# Changing a minibinder against a Saccharospirillum TfoX domain

The target is a TfoX N-terminal domain-containing protein from Saccharospirillum.

Target sequence: MDKINRSRRIHYLLQFIPEDLTPQVGIYFGEHVVRVEGQLCLVVTLDGDVGIRATDPELEAKLLRTCGRRNWVAHGRVYEQWYLLPGDQALGQAPVTDWVRQSAEGSAALARREEARMRS

Starting minibinder: GAAKLFLKFMKKIFRKYRKKFSKKTKRKLKKVYRKFTKIVKSGKLTENKFIDLMGEFVDTLYYADNFDFDIVLPDIKAFLAQLQKFDTFNLQ

Predicted starting complex, target first:
Amino acid sequence: MDKINRSRRIHYLLQFIPEDLTPQVGIYFGEHVVRVEGQLCLVVTLDGDVGIRATDPELEAKLLRTCGRRNWVAHGRVYEQWYLLPGDQALGQAPVTDWVRQSAEGSAALARREEARMRS
Amino acid sequence: GAAKLFLKFMKKIFRKYRKKFSKKTKRKLKKVYRKFTKIVKSGKLTENKFIDLMGEFVDTLYYADNFDFDIVLPDIKAFLAQLQKFDTFNLQ
């Protein structure tokens, strides 16, 4: 999958994140990512795979069931809380749309918890 | 080690693609190379600084004007595969 189609894919997935979380598309080691309050929650890899961050145990159990131990690898390191969807997984419907939203919401919660910790 | 792999990778990119880079892109890539070389010589390279400089180099290639980033993907993937064999800090 080329760069243009990877960019289209991340922007397509962006629509499933609540706008009030102010999600930002960016680049991380040449891969398209979404950040919510500075926390990464979504990636389209160099191969075009969709990766979703498991922000809580319930979401992780669901992702593990669908994805197996297929984790995101970036800059030579394995991100064990991140799961890569199967290549034939439909992206525009449940359960993926729910998982994208849940990851974004969980990432915002993690960011707020980190902010509260740093103020103390 | 991993530092030598990154130096070899940057040199390979310069050698293979220099005629395709704008003057601006060449300047940015050379700046990353010089920053990395300086930190390595000083003995002050940390894993976080290493990761930051690798990211700066790859993302400079991504944003390079009039350059097809997908042309360098095989070289990037080969480098990352080699890098994965070295023990570096976990970023979680």

All structures and binding effects here, however plausible, were computed rather than measured.

## 1. M54W

The thing to know about M54W is that it weakened the predicted interaction relative to the reference (the best design so far, here the starting one). In binder helix 3, methionine lay against target F29. Tryptophan reached target H75 as well, but binder Q84 lost touch with target G76, so the bulky ring may have disturbed the fit nearby.

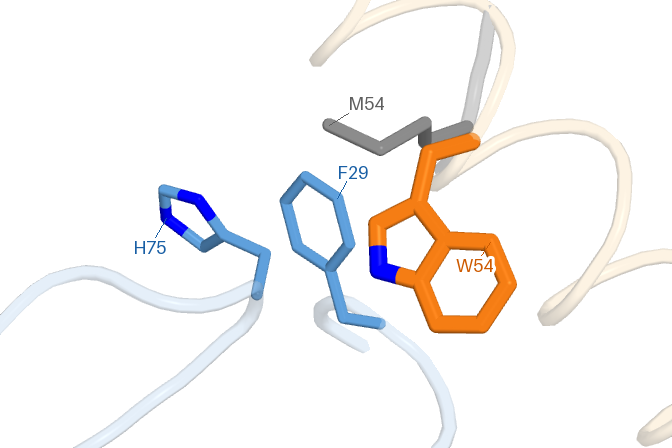
M54W beside target F29 and H75, with the old side chain gray, the new one orange and target residues blue. The close-ups each come from a single predicted structure, whose polar contacts are dashed; only those that persist from model to model count as bonds in the text.

## 2. L80Q

The binder bearing L80Q was predicted to engage the target more tightly and became the reference. This helix 4 position rested against target H75 before and after, so the contacts don't explain the gain.

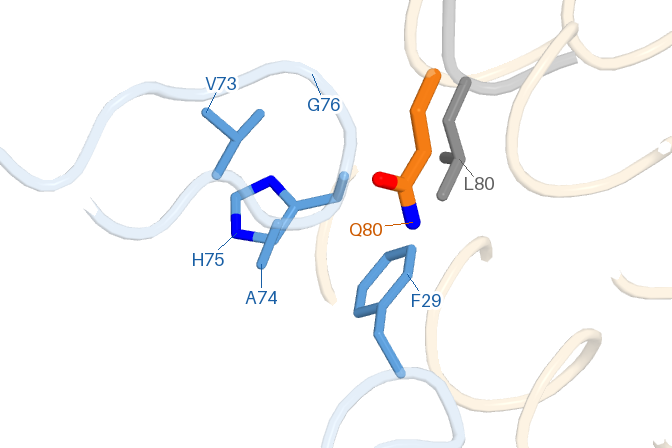
L80Q with target F29, H75 and G76.

## 3. V58E

With V58E, the binder was expected to stick far worse than the reference. The helix 3 valine had sat against target F29, and the variant had no reliable bound structure. Burying a charged carboxylate beside that nonpolar ring was probably too costly.

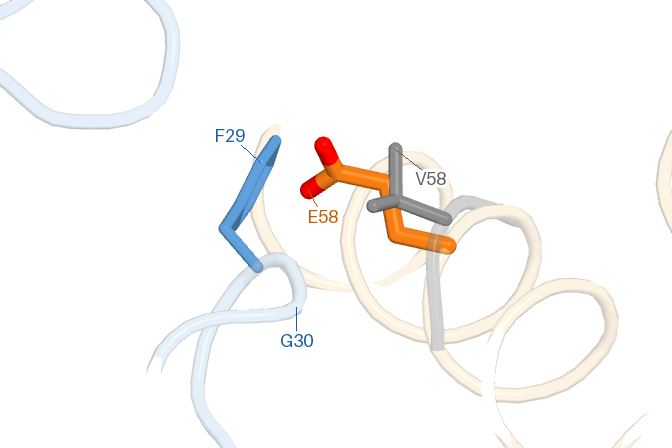
V58E near target F29 and G30, with the variant overlaid on the earlier design's pose.

## 4. G55A+L83I

G55A+L83I came out as affinity-lowering in the prediction. In helix 3, alanine turned glycine's glancing contact with target F29 into real packing. In helix 4, isoleucine only grazed target H75 and G76, as leucine had. The contacts don't account for the loss, and neither change can be blamed individually.

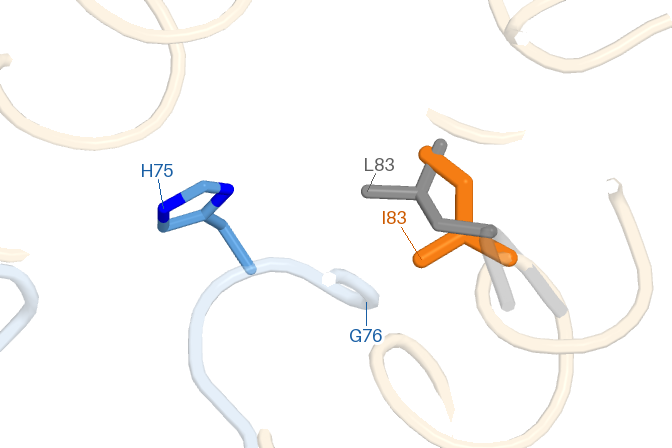
L83I near target H75 and G76.

## 5. D59K

D59K weakened the modelled interaction. The helix 3 aspartate had hydrogen-bonded to the backbone of target F29 and G30, whereas lysine found no lasting partner, and binder Q80 also left target H75. A carboxylate can accept hydrogen bonds from backbone NH groups and lysine cannot, which likely mattered here.

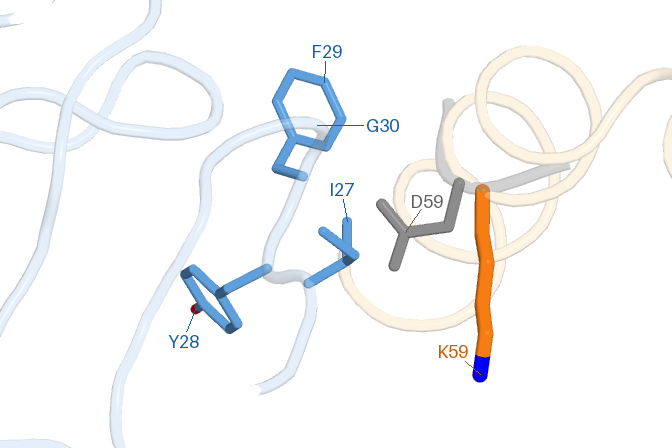
D59K beside target I27, Y28, F29 and G30.

## 6. D59L

The D59L binder was computed to engage the target less tightly than the reference. Leucine gave up the same backbone hydrogen bonds and leaned on target I27, while binder Y63 lost its own contact with I27. Both replacements suggested that aspartate's hydrogen bonding was useful at this stage.

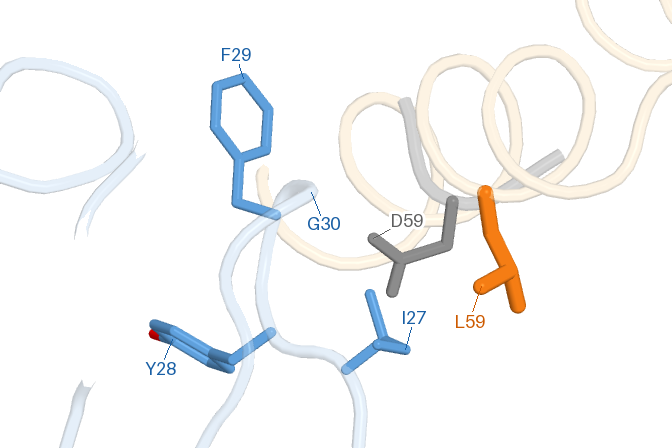
L59 in place of aspartate, with target I27, Y28, F29 and G30.

## 7. Y62R+Q80E

The binder carrying Y62R+Q80E was predicted to stick far worse, and it could not be placed on the target with confidence. In helix 3, Y62 had contacted target K3, I27, G30 and H32, with a backbone hydrogen bond to K3 and another hydrogen bond to H32. Q80 had rested on target H75. Losing such a well-connected ring is a plausible cause, but the new charge at position 80 could also have contributed.

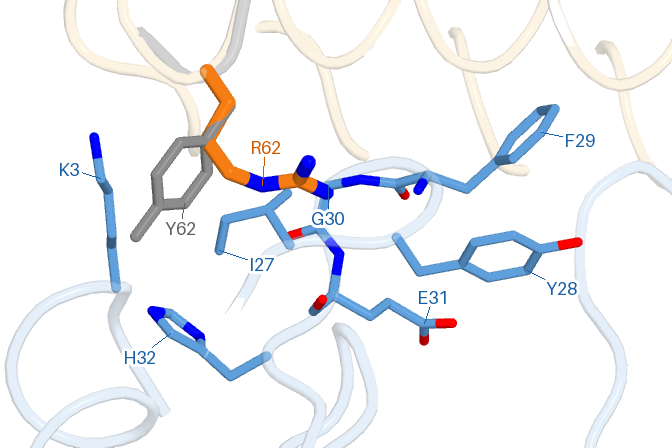
Y62R near target K3, I27, G30 and H32, with the variant superimposed on the earlier design's pose.

## 8. G55N+T88N

G55N+T88N was classed as affinity-enhancing by the prediction and became the reference. Where glycine had only brushed target F29, asparagine nestled against target Y28 and F29 and hydrogen-bonded to the F29 backbone, a job well suited to a short amide. Binder Q80 gained contact with F29 and a hydrogen bond to the target H75 backbone, although binder M54 moved off F29.

Loop position 88 had no consistent target contact with either side chain. N55 therefore looks the likelier contributor, though it was never tested alone.

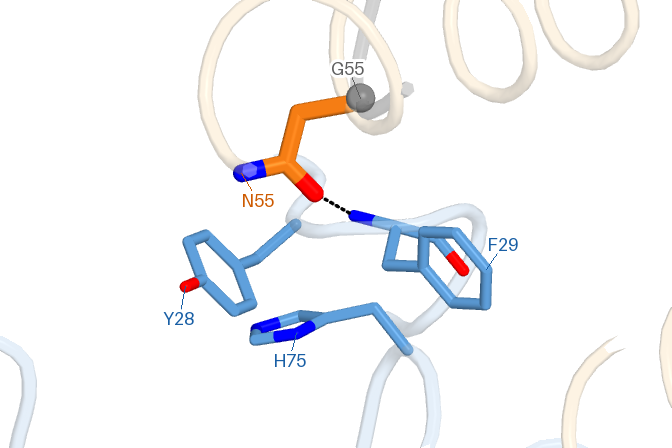
G55N with target Y28, F29 and H75.

## 9. Q80F+F89Y

The main point about Q80F+F89Y is that it strengthened the predicted interaction, so it was carried forward as the reference. Phenylalanine at 80 stayed against target F29 and H75, giving up glutamine's contact with target A74 and its hydrogen bond to the H75 backbone. In the binder's terminal loop, F89 had only skimmed target H75 and R77. Tyrosine, with its added hydroxyl, hydrogen-bonded to both the backbone and side chain of H75 and lay against R77.

Elsewhere, binder I51 and M54 gained contact with F29 and binder K77 with target L46, while binder D59 lost its bond to the F29 backbone. The two changes may have been complementary, with one supplying nonpolar surface and the other taking over the hydrogen bonding, but their shares cannot be separated.

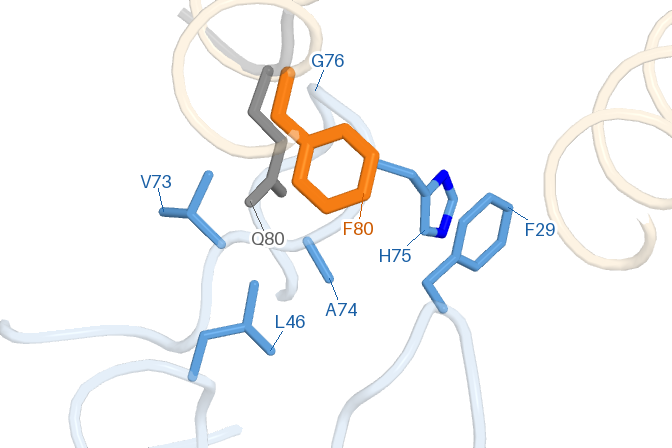
Q80F among target F29, L46, A74 and H75.

## 10. F69Y+L83F

The binder with F69Y+L83F engaged the target far less tightly than the reference in the model. In helix 4, position 69 stayed against target G30, and phenylalanine at 83 settled onto target G76, which leucine had hardly reached. Binder D59 regained its F29 backbone bond, but binder D70 stopped packing against target D2 and K3. Either enlarged side chain might have shifted the helix.

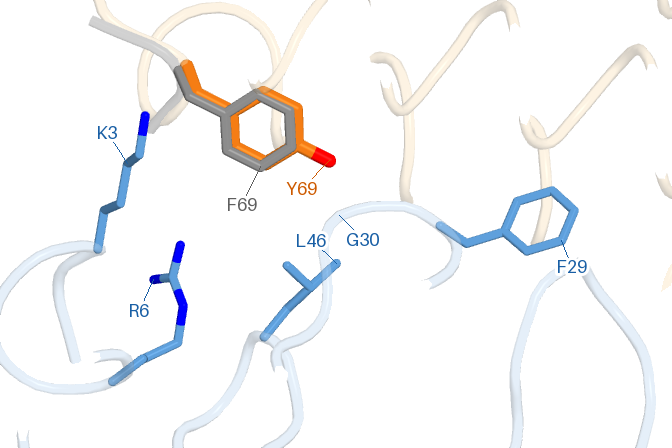
F69Y with target K3, R6, G30 and L46.

## 11. K77H

The K77H binder was expected to stick about as well as the reference, which stayed in place. Histidine kept this helix 4 position against target L46 and replaced lysine's salt bridge to target D47 with a hydrogen bond. Binder D59 also bonded to the target F29 backbone, and binder Y62 touched target G30. A polar partner for D47 seemed sufficient, even without a full charge.

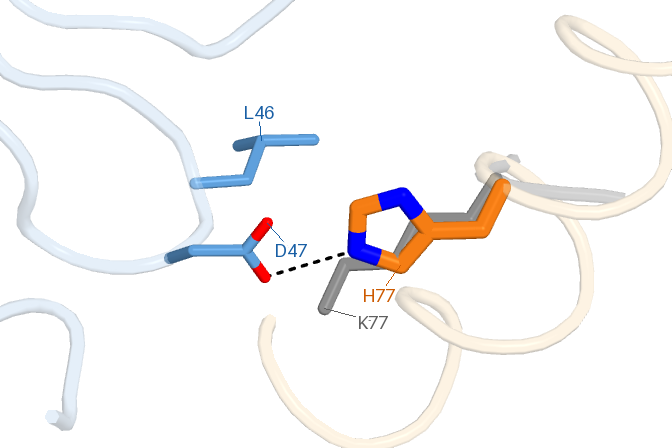
K77H beside target L46 and D47.

## 12. L73I+Q84R

L73I+Q84R was predicted to be roughly affinity-preserving and was not kept. In helix 4, isoleucine met target L46 as leucine had, and arginine added target V73 to glutamine's contact with target G76. Binder E47 picked up packing with target R77, and binder F69 gained contact with L46 as binder K77 lost it. The extra contacts brought no clear benefit.

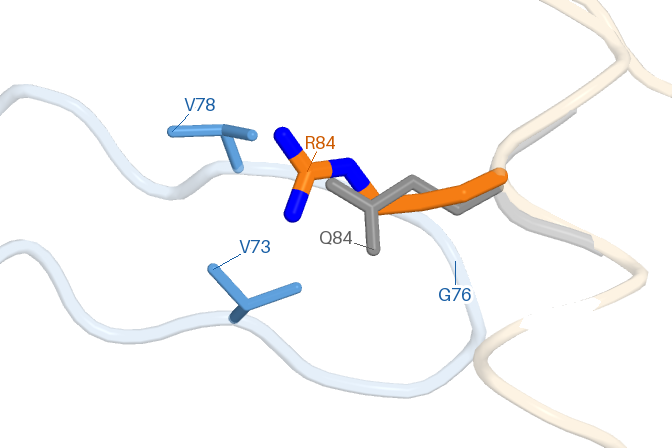
Q84R near target V73, G76 and V78.

## 13. Y63F

Y63F left the computed interaction essentially alone, and the reference stood. In helix 3, tyrosine had been only marginally in touch with target I27, while phenylalanine sat against it. The D59 and Y62 contacts gained with K77H appeared here too. The hydroxyl at position 63 was apparently dispensable.

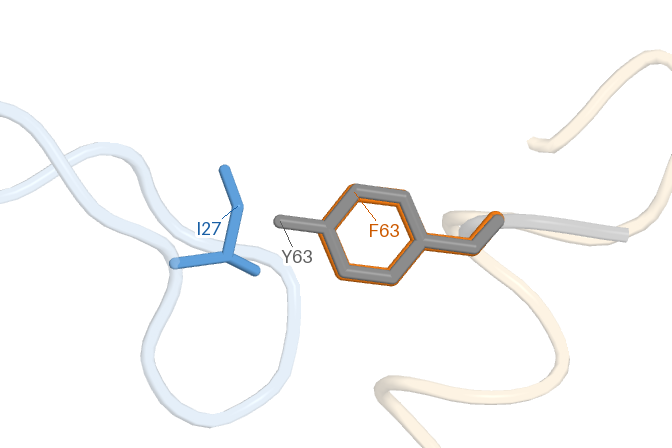
Y63F next to target I27.

## 14. R15K+Y63F

The binder bearing R15K+Y63F was modelled as engaging the target about as tightly as the reference and was not adopted. F63 again met target I27, with the same gains at binder D59 and Y62, and D59 now touched I27 too. Position 15, in helix 1, had no stable target contact before or after. Since Y63F alone was neutral, this charge-conserving swap probably did little.

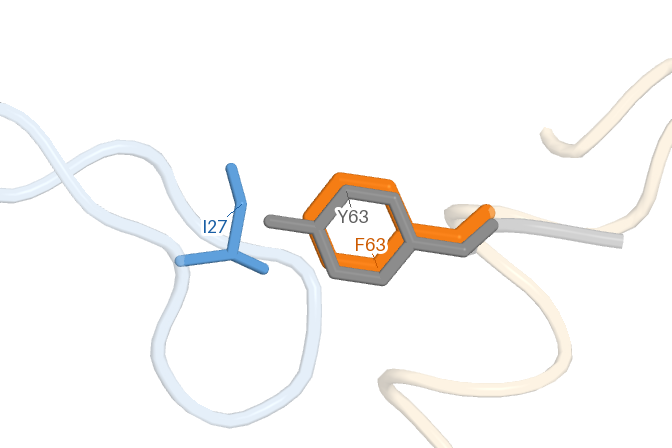
Y63F and target I27 in the variant that also carries R15K.

## 15. L83S+Q84H

With L83S+Q84H, the binder was predicted to stick worse than the reference. Serine just skirted target G76 and no longer reached target H75, while histidine kept glutamine's contact with G76. Binder Y89 came away from target R77, which hints that the pair unsettled the loop following helix 4.

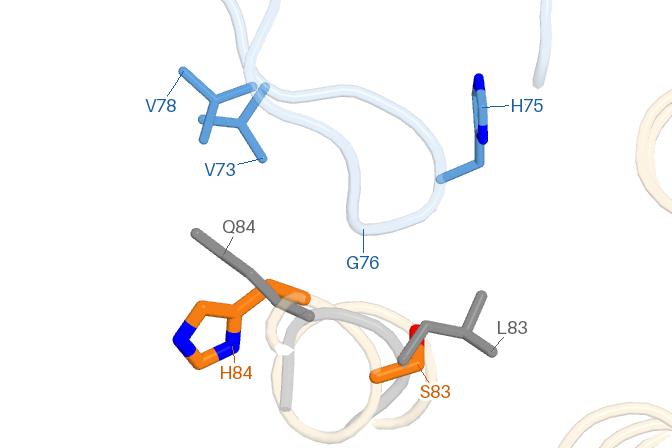
L83S+Q84H near target V73, H75, G76 and V78.

## 16. D70K

The prediction marked D70K as strongly affinity-lowering. The helix 4 aspartate had fitted against target D2 and K3, hydrogen-bonded to the K3 backbone and formed a salt bridge with target R6. Lysine held none of these, and the return of binder D59's bond to target F29 did not compensate. The reversed charge was probably also repelled by K3 and R6.

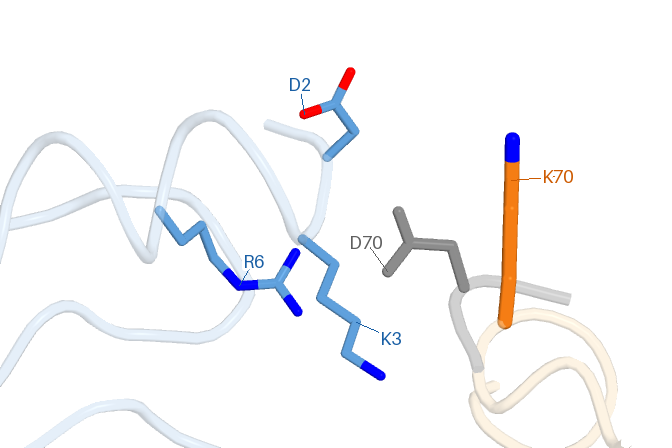
D70K with target D2, K3 and R6.

## 17. V58G+I76M

V58G+I76M greatly weakened the predicted interaction. Glycine removed valine's contact with target F29, and it also tends to destabilize helices. In helix 4, position 76 traded a faint contact with target L46 for one with F29, and binder D70 slipped off target D2. Together with V58E, this suggests a need for nonpolar bulk at 58, although I76M may share the blame.

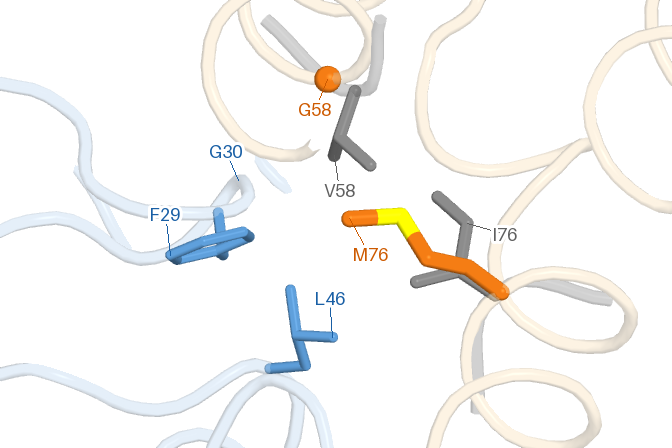
V58G+I76M near target F29, G30 and L46.

## What the predictions favor

The best design was variant 9, which differed from the start by G55N+L80F+T88N+F89Y. It had a confidently modelled interface and far better predicted binding than the starting design.

Final minibinder: GAAKLFLKFMKKIFRKYRKKFSKKTKRKLKKVYRKFTKIVKSGKLTENKFIDLMNEFVDTLYYADNFDFDIVLPDIKAFFAQLQKFDNYNLQ

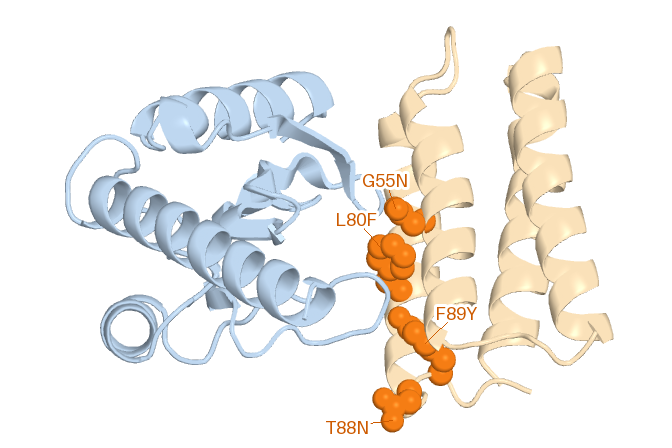
The final complex, with the target pale blue, the binder pale orange and side chains that differ from the start as orange spheres.

The predictions favor surrounding target F29 with nonpolar side chains, here binder I51, M54, V58 and F80, plus a short amide at 55 to bond to its backbone. At target H75 and R77, they favor an aromatic residue that can hydrogen-bond, like binder Y89, with binder E47 providing a salt bridge to R77. The support for N55, F80 and Y89 came from paired changes, and glutamine also outdid leucine at 80.

Near the target's N-terminus, the modelled interface relied on an acid at binder 70 facing target K3 and R6, and probably on binder Y62 spanning target K3, I27 and H32. Binder F69 covered target G30. There was more latitude elsewhere: leucine or isoleucine at 73 against target L46, lysine or histidine at 77 for target D47, and tyrosine or phenylalanine at 63.

The predictions argue against tryptophan at 54, glutamate and probably glycine at 58, and lysine at 70. Lysine and leucine at 59 were also unfavorable, although D59 made no steady contact in the final model. Every variant that replaced L83 fared worse, but always alongside a second change, so keeping that leucine is only a precaution.